# Shaping a minibinder against a DNA alkylation repair enzyme

The target, a DNA alkylation repair enzyme from Bacillus thermotolerans or one domain of it: MSWLSSLIVKKSWWDTIDVLSPRIIGDMFSRNNELIDLFADQWIEDENIWLQRSAILYQLYYKDKTDEERLFRYIVRRADSKEFFVQKAIGWALRQYAKTRPESVRDFVASHDLKPLSKREALKHLK

The starting minibinder, 69 residues long: SNKIIKAIPTIIKIIILLIKKAITRIKLKILGKNDPEAKQYYEHELEDINEDIMVSVVDLEDELKAIAQ

Co-folded model of the target and the binder:
């Protein structure tokens, strides 16, 4: 727990490892679902924005295996964030999930008060 | 076959994006040091580049899986 969180906060998302971290963390959690309750639920509540961002993005490439309830709950939890990198993560997660469930994302964005950046990025490729 | 040909553009795109990232990181360090607006601009540019890299890496993985079959 503390070790994995420490790696995330010590490694800037600007580094190459941060580019791949959603895929690495996502793969780890997909194999060990109990880790989601241990780490992701705590990360979304943490004050550190890089932990919050990791909680939002770990499902980025889960496609039809996405836990939609958890994804949307995490996004709602941080929807009022003033942090650019959190707003961008929300937009990215929704944009990617829209490739799998476009109507679910459209309905979610219409029914929730997202920051303009998050909303624009989420809807970027929707018809 | 056409499978190999499809992967070449994706590899080239990733290389170009990695070069663009390296240049933008240099701009961030030099131009963003004492200019908060420039810092924010290049940080946002890097985020967009990182998103594009990740999409392209996933595309390459899918193309390579198709070749391996």
């Amino acid at each position: 727990m503390s070790w994995l969180s420490s790696l995330i906060v010590k490694k800037s998302w600007w580094d190459t490892i941060d580019v791949l971290s959603p895929r690495i963390i996502g793969d780890m959690f997909s194999r060990n679902n109990e880790l989601i309750d241990l780490f992701a639920d705590q990360w979304i509540e943490d004050e550190n924005i890089w932990l919050q961002r990791s909680a939002i993005l770990y499902q980025l490439y889960y496609k039809d295996k996405t836990d939609e309830e958890r994804l949307f709950r995490y996004i709602v939890r941080r929807a009022d964030s003033k942090e650019f990198f959190v707003q961008k993560a929300i937009g990215w997660a929704l944009r990617q999930y829209a490739k799998t469930r476009p109507e679910s994302v459209r309905d979610f964005v219409a029914s929730h008060d997202l920051k303009p950046l998050s909303k624009r990025e989420a809807l970027k490729h929707l018809k | 076959s056409n499978k190999i040909i499809k992967a070449i553009p994706t590899i080239i795109k990733i290389i170009i994006l990695l070069i663009k990232k390296a240049i933008t990181r240099i701009k961030l360090k030099i131009l963003g040091k004492n200019d908060p607006e420039a810092k924010q601009y290049y940080e946002h540019e890097l985020e967009d580049i990182n998103e594009d890299i990740m999409v392209s890496v996933v595309d390459l993985e899918d193309e390579l899986k198709a070749i391996a079959q």

The target's site mixes aromatic residues (Trp14, Tyr61, Phe84, Phe85, Trp92) with basic ones (Arg23, Arg53, Lys63, Lys88, Arg95, Lys99), alongside Asp15, Asp18, Pro22 and Gln96. Most lie in helices, with Tyr61 and Lys63 in loops. Every structure and outcome here is a computed prediction, plausible but untested by experiment.

Edits are always to the binder, and each design builds on the running best. At first that is the starting sequence, which has no reliable placement on the target.

## The middle of binder helix 2

How does Lys21Arg + Glu37Lys + Gln51's introduction, Glu51Gln, stack up against the running best? Ahead on predicted binding, so all three edits carry forward. The binder now finds a position, with Gln51, in helix 2, resting on target Trp92 and hydrogen-bonding to Arg95. Binder Arg21, in helix 1, only grazes target Val19, and binder Lys37 makes no lasting contact. Gln51 is the most engaged, but its contribution is not isolated.

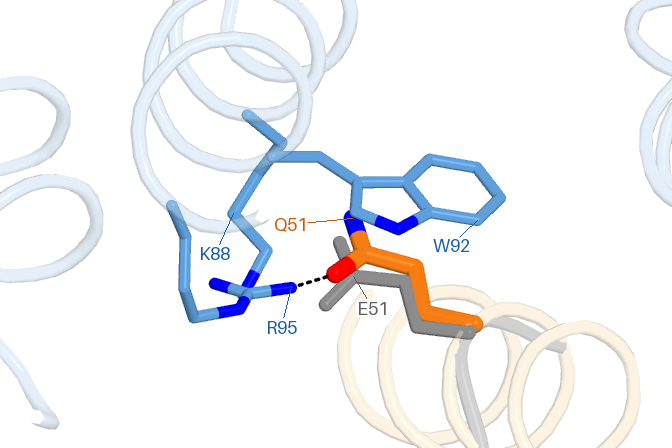
Glu51Gln beside target Lys88, Trp92 and Arg95, with the old side chain gray, the new one orange and target residues blue. Throughout, dashed lines are the polar contacts of just the one model drawn; the text goes by what most predictions agree on, which may be fewer bonds.

What happens to affinity when Glu43Pro + Glu47Gln is introduced? Predicted affinity falls sharply, and no dependable pose remains. Glu43 only brushes the target, but Glu47 forms a salt bridge with target Arg53 and lies against Phe84, Phe85 and Lys88. Glutamine gives up that charge, while proline may disrupt helix 2.

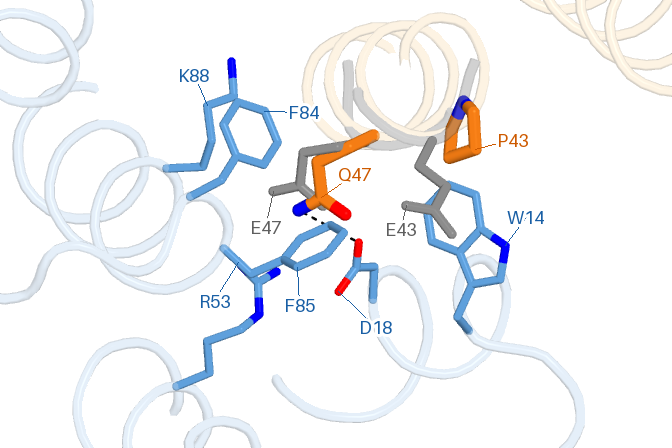
Glu47Gln and Glu43Pro with target Trp14, Arg53, Phe84 and Phe85.

If you tried Ile5Leu + Val55Asp, what would you anticipate? A large predicted improvement, and both edits are kept. Position 5, in helix 1, stays off the interface. Where Val55 barely reached the target, Asp55 hydrogen-bonds to Tyr61 and Trp92, pairs with Arg95 and rests against Gln96. A carboxylate seems well matched to these hydrogen-bond donors. Binder Leu46 and Val58 also gain contact with target Trp14 and Arg23, respectively.

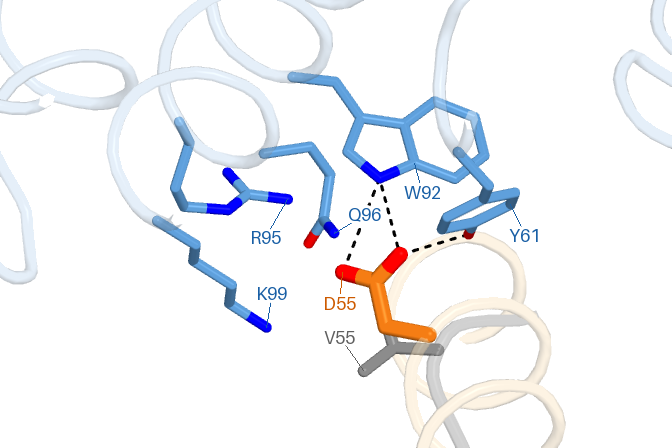
Val55Asp among target Tyr61, Trp92, Arg95 and Gln96.

## The flanks of helix 2

How does Val57Phe + Glu61Val compare with the running best? Behind it in predicted binding. Valine cannot keep Glu61's salt bridge to target Arg23, and Phe57 lacks even the faint touch that Val57 made there. Binder Val58 loses Arg23 too, so the cost plausibly comes from releasing that arginine.

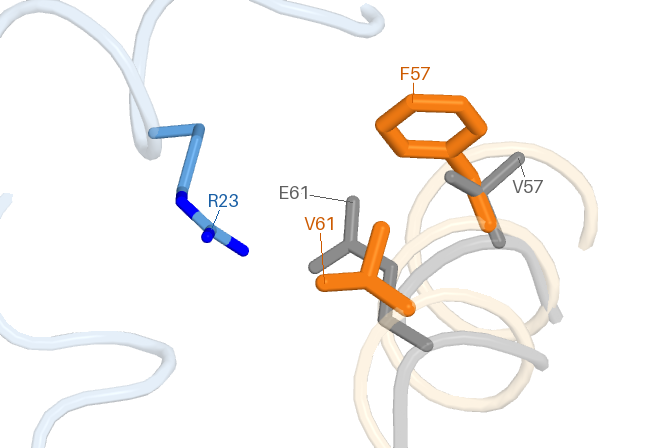
Glu61Val and Val57Phe near target Arg23.

What does Asp48Gly + Asp62Pro do to affinity? Modelled affinity drops steeply. Asp48's salt bridge to target Lys88 and Asp62's to Lys63 both vanish. Glycine and proline are also poor helix formers, so lost charge and a less stable helix could each contribute.

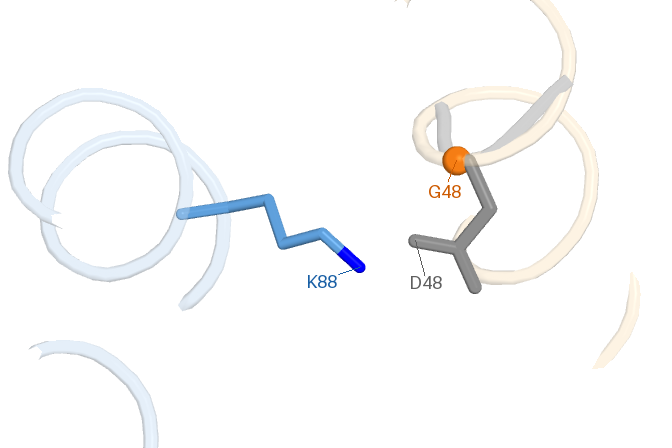
Asp48Gly beside target Lys88.

What would you expect from Glu43Asp + Met54Ile? A decline in predicted binding. Met54 spreads across target Pro22, Arg23, Tyr61 and Trp92; the branched isoleucine keeps the aromatics but trades Pro22 and Arg23 for Val19. The shorter Asp43 loses target Trp14, as does binder Leu46. Reach may matter at either edited position.

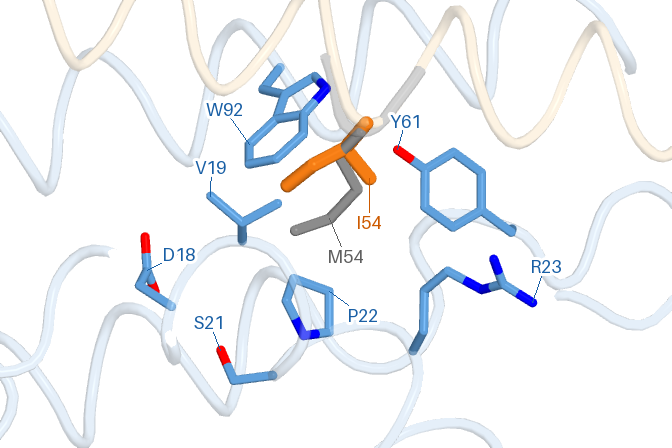
Met54Ile with target Val19, Pro22, Arg23, Tyr61 and Trp92.

## The region facing target Trp14, Arg53 and Phe84

Where does His44Phe + Glu47Lys + Val58Thr stand against the running best? Far behind in the prediction, with no convincing pose. Lysine puts a positive charge where Glu47 paired with target Arg53, a likely source of repulsion. His44's contact with target Phe84 and Val58's with Arg23 and Tyr61 are disturbed as well, so the blame cannot be apportioned.

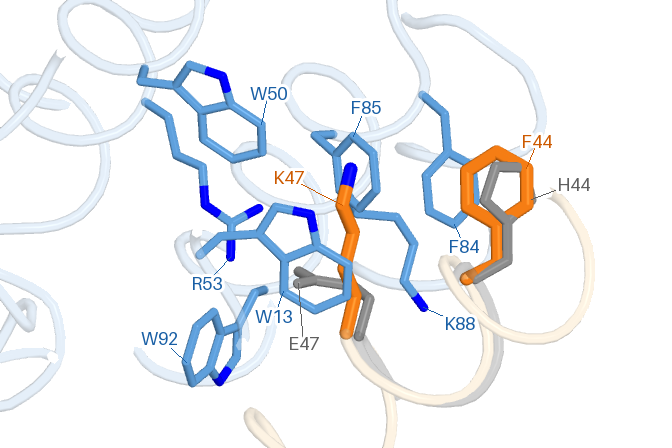
Glu47Lys and His44Phe laid onto the earlier design's pose, near target Arg53, Phe84, Phe85 and Lys88.

How does affinity respond to Arg25Ser + Leu46Arg? Computed affinity falls. Leu46 lies against target Trp13 and Trp14, whereas arginine leaves those rings and merely skims Asp15. In helix 1, Ser25 loses Arg25's light touch on target Asp15 and Thr16. Losing hydrophobic contact with the tryptophans is a reasonable explanation.

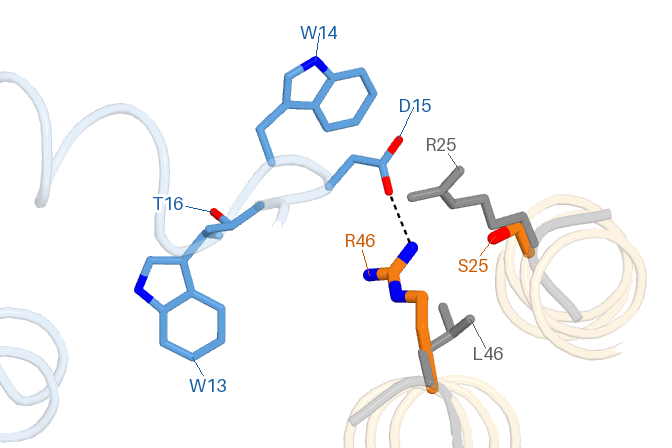
Leu46Arg and Arg25Ser with target Trp13, Trp14, Asp15 and Thr16.

Suppose you tried Glu47Trp + Val58Gln: what would follow? A large decline in predicted binding. Trp47 finds target Trp14, Asp18, Trp50 and Phe85, but gives up the Arg53 salt bridge. Gln58 hydrogen-bonds to target Arg23 and stays on Tyr61, while binder Gln51 loses its bond to Arg95. The new contacts apparently cannot replace the old ones.

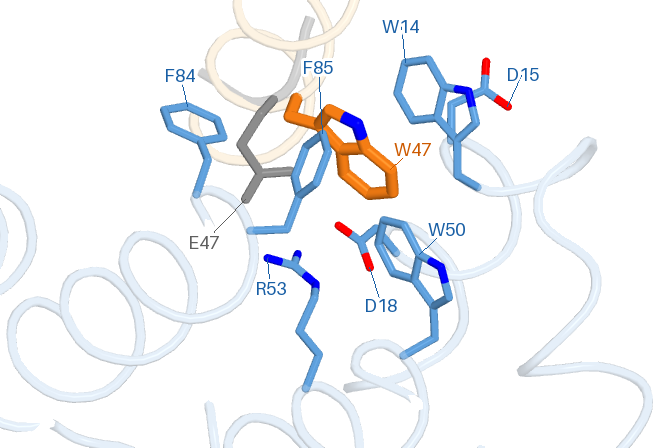
Glu47Trp among target Trp14, Asp18, Trp50, Arg53 and Phe85.

How does Leu46Gly + Glu47Arg measure up to the running best? Far behind on modelled binding, and the placement becomes uncertain. Glycine removes the side chain that covered target Trp13 and Trp14, and arginine reverses the charge facing target Arg53. Either could unsettle this end of the interface.

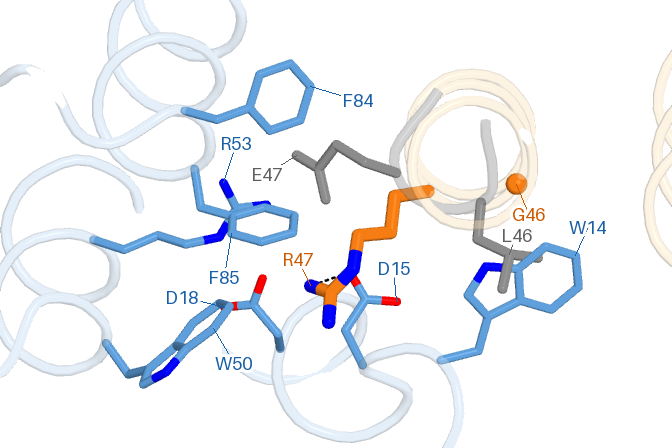
Glu47Arg and Leu46Gly with target Trp14, Asp18, Arg53 and Phe85.

What happens to affinity with Leu46Phe + Asp48Ser + Asp59Gln? It is predicted to fall a long way. Phe46 keeps target Trp14 but loses Trp13, Ser48 reduces the salt bridge with Lys88 to a hydrogen bond, and Gln59 drops a faint contact with Lys99. Removing negative charge opposite a basic surface may cost more than these modest changes suggest.

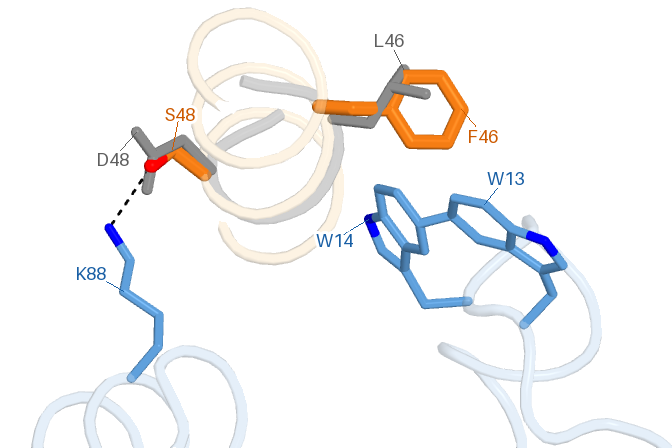
Leu46Phe and Asp48Ser beside target Trp13, Trp14 and Lys88.

## The target Trp92 region and binder helix 1

If you tried Glu47Ile + Asp55Glu, what would you anticipate? A steep predicted decline. Ile47 touches target Trp14 and Phe85 but cannot pair with Arg53. Glu55 retains the salt bridge to target Arg95, yet loses Asp55's hydrogen bonds to Tyr61 and Trp92. Binder Gln51, Met54 and Val58 also shed contacts, suggesting a looser fit along the helix.

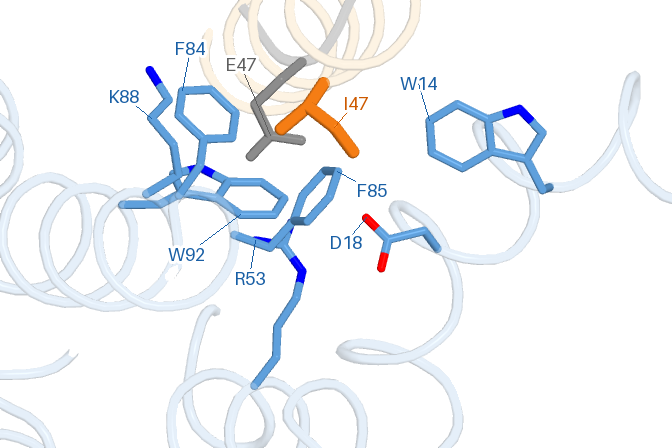
Glu47Ile with target Trp14, Arg53, Phe84, Phe85 and Lys88.

How does Gln51Leu + Glu61Gly stack up against the running best? Far behind in computed binding, without a trustworthy pose. Leucine might still cover target Trp92, but it cannot reproduce Gln51's hydrogen bond to Arg95. Glycine meanwhile removes Glu61's salt bridge to target Arg23.

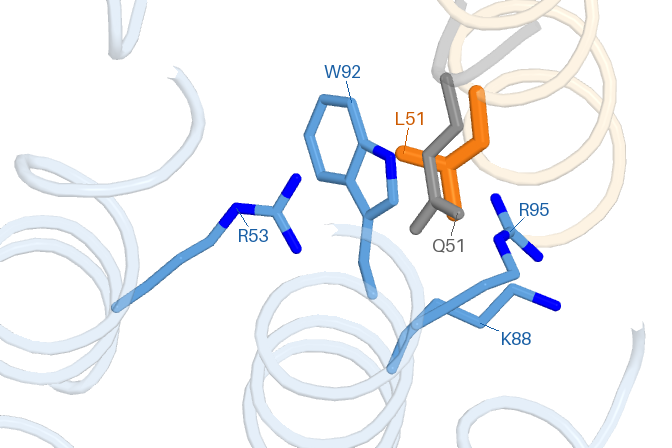
Gln51Leu near target Lys88, Trp92 and Arg95.

What becomes of affinity when Ile4Met + Pro9Lys is introduced? Predicted affinity rises, and this design becomes the running best. Neither helix 1 position holds a contact with the target before or after, so the interface does not explain the gain. Replacing proline may steady the helix, though that edit is not tested alone.

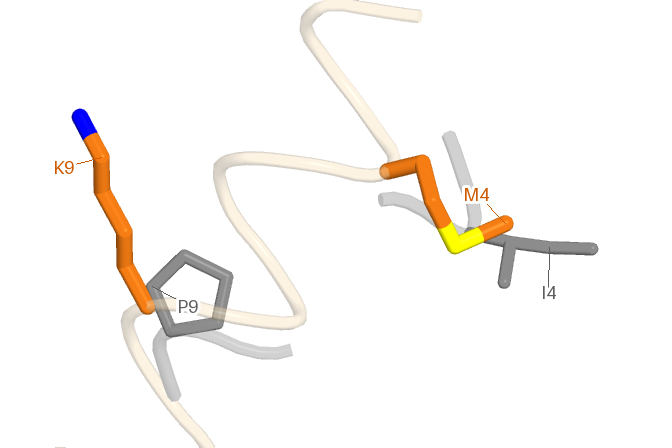
Ile4Met and Pro9Lys, with no target residue close enough to draw.

What outcome would you expect from Glu43Ser + Asp55Glu? A decline in modelled binding. Ser43 keeps only a slight touch on target Phe85. Glu55 hydrogen-bonds to target Trp92 and gains a salt bridge to Arg95, which Asp55 lacks in the running best. But it again loses Tyr61, and binder Val58 slips off Arg23. With the charge unchanged, aspartate's shorter length seems the better fit.

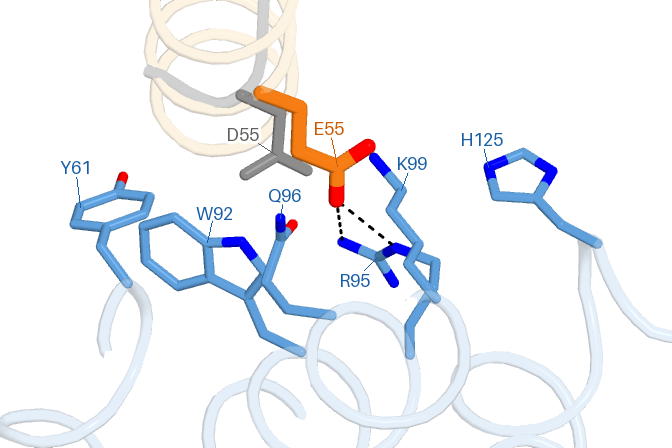
Asp55Glu among target Tyr61, Trp92, Arg95 and Gln96.

How does Glu47Gln + Asp48Pro fare against the running best? Far behind on predicted binding, with no settled position. The edits remove the charges that paired with target Arg53 and Lys88, and place a proline in the middle of helix 2.

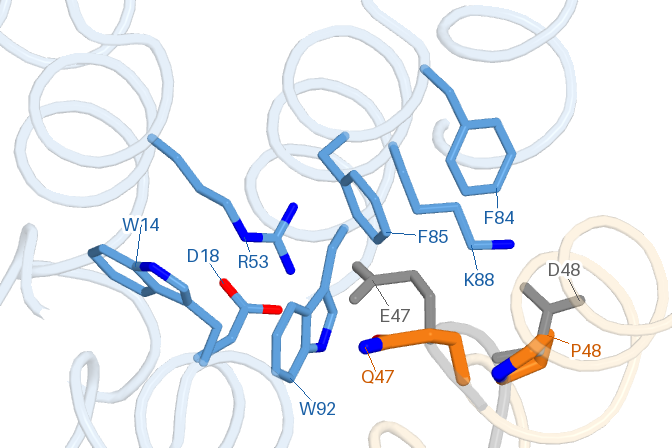
Glu47Gln and Asp48Pro with target Arg53, Phe84, Phe85 and Lys88.

What happens to affinity with His44Met + Leu46Val + Gln51Tyr? Computed affinity falls heavily, and the pose is no longer reliable. The original residues rest on target Phe84, Trp14 and Trp92, respectively. Valine may be too short, and tyrosine too bulky to bond to target Arg95 as Gln51 does, but with no pose these remain guesses.

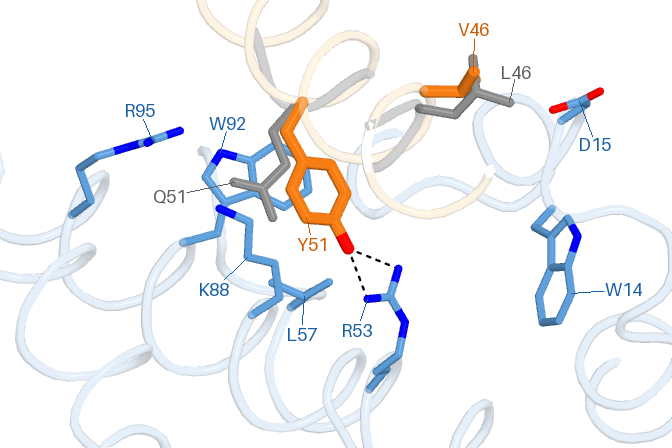
Gln51Tyr and Leu46Val with target Trp14, Lys88, Trp92 and Arg95.

## What this target wants from a binder

The best design overall carries Ile4Met + Ile5Leu + Pro9Lys + Lys21Arg + Glu37Lys + Glu51Gln + Val55Asp. It is predicted to bind far better than the start, with a confidently modelled interface.

Its sequence: SNKMLKAIKTIIKIIILLIKRAITRIKLKILGKNDPKAKQYYEHELEDINQDIMDSVVDLEDELKAIAQ

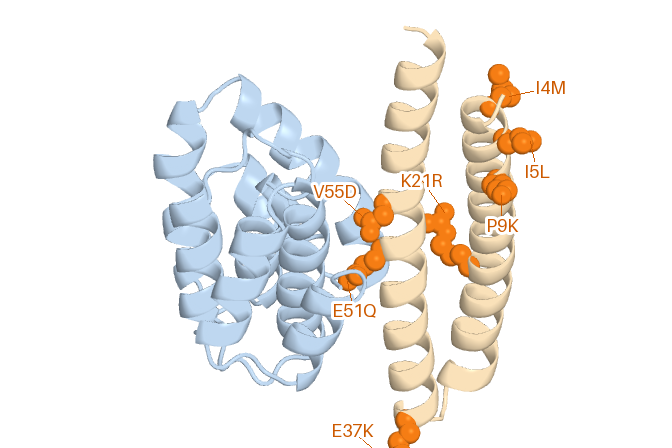
The whole final complex, target pale blue and binder pale orange, with side chains that differ from the start as orange spheres.

The predictions favor an intact helix 2 that presents acids to the target's basic residues: Glu47 to Arg53, Asp48 to Lys88, Glu61 to Arg23 and Asp62 to Lys63. Glu47 has the most support, since every design replacing it fares far worse, though always alongside other edits. Helix 1 adds a salt bridge from Arg25 to target Asp15.

Around target Trp92, they favor polar side chains of the right length: Gln51 to reach Arg95, and a short Asp55 to hydrogen-bond with Tyr61 and Trp92. Elsewhere they favor close packing, with binder His44 on target Phe84, Leu46 on Trp14, Met54 on Pro22 and Trp92, and Val58 on Arg23 and Tyr61.

They argue against neutralizing or reversing the interface acids, lengthening Asp55, replacing Gln51 with a hydrophobic or aromatic residue, and putting glycine or proline into the binding face of helix 2.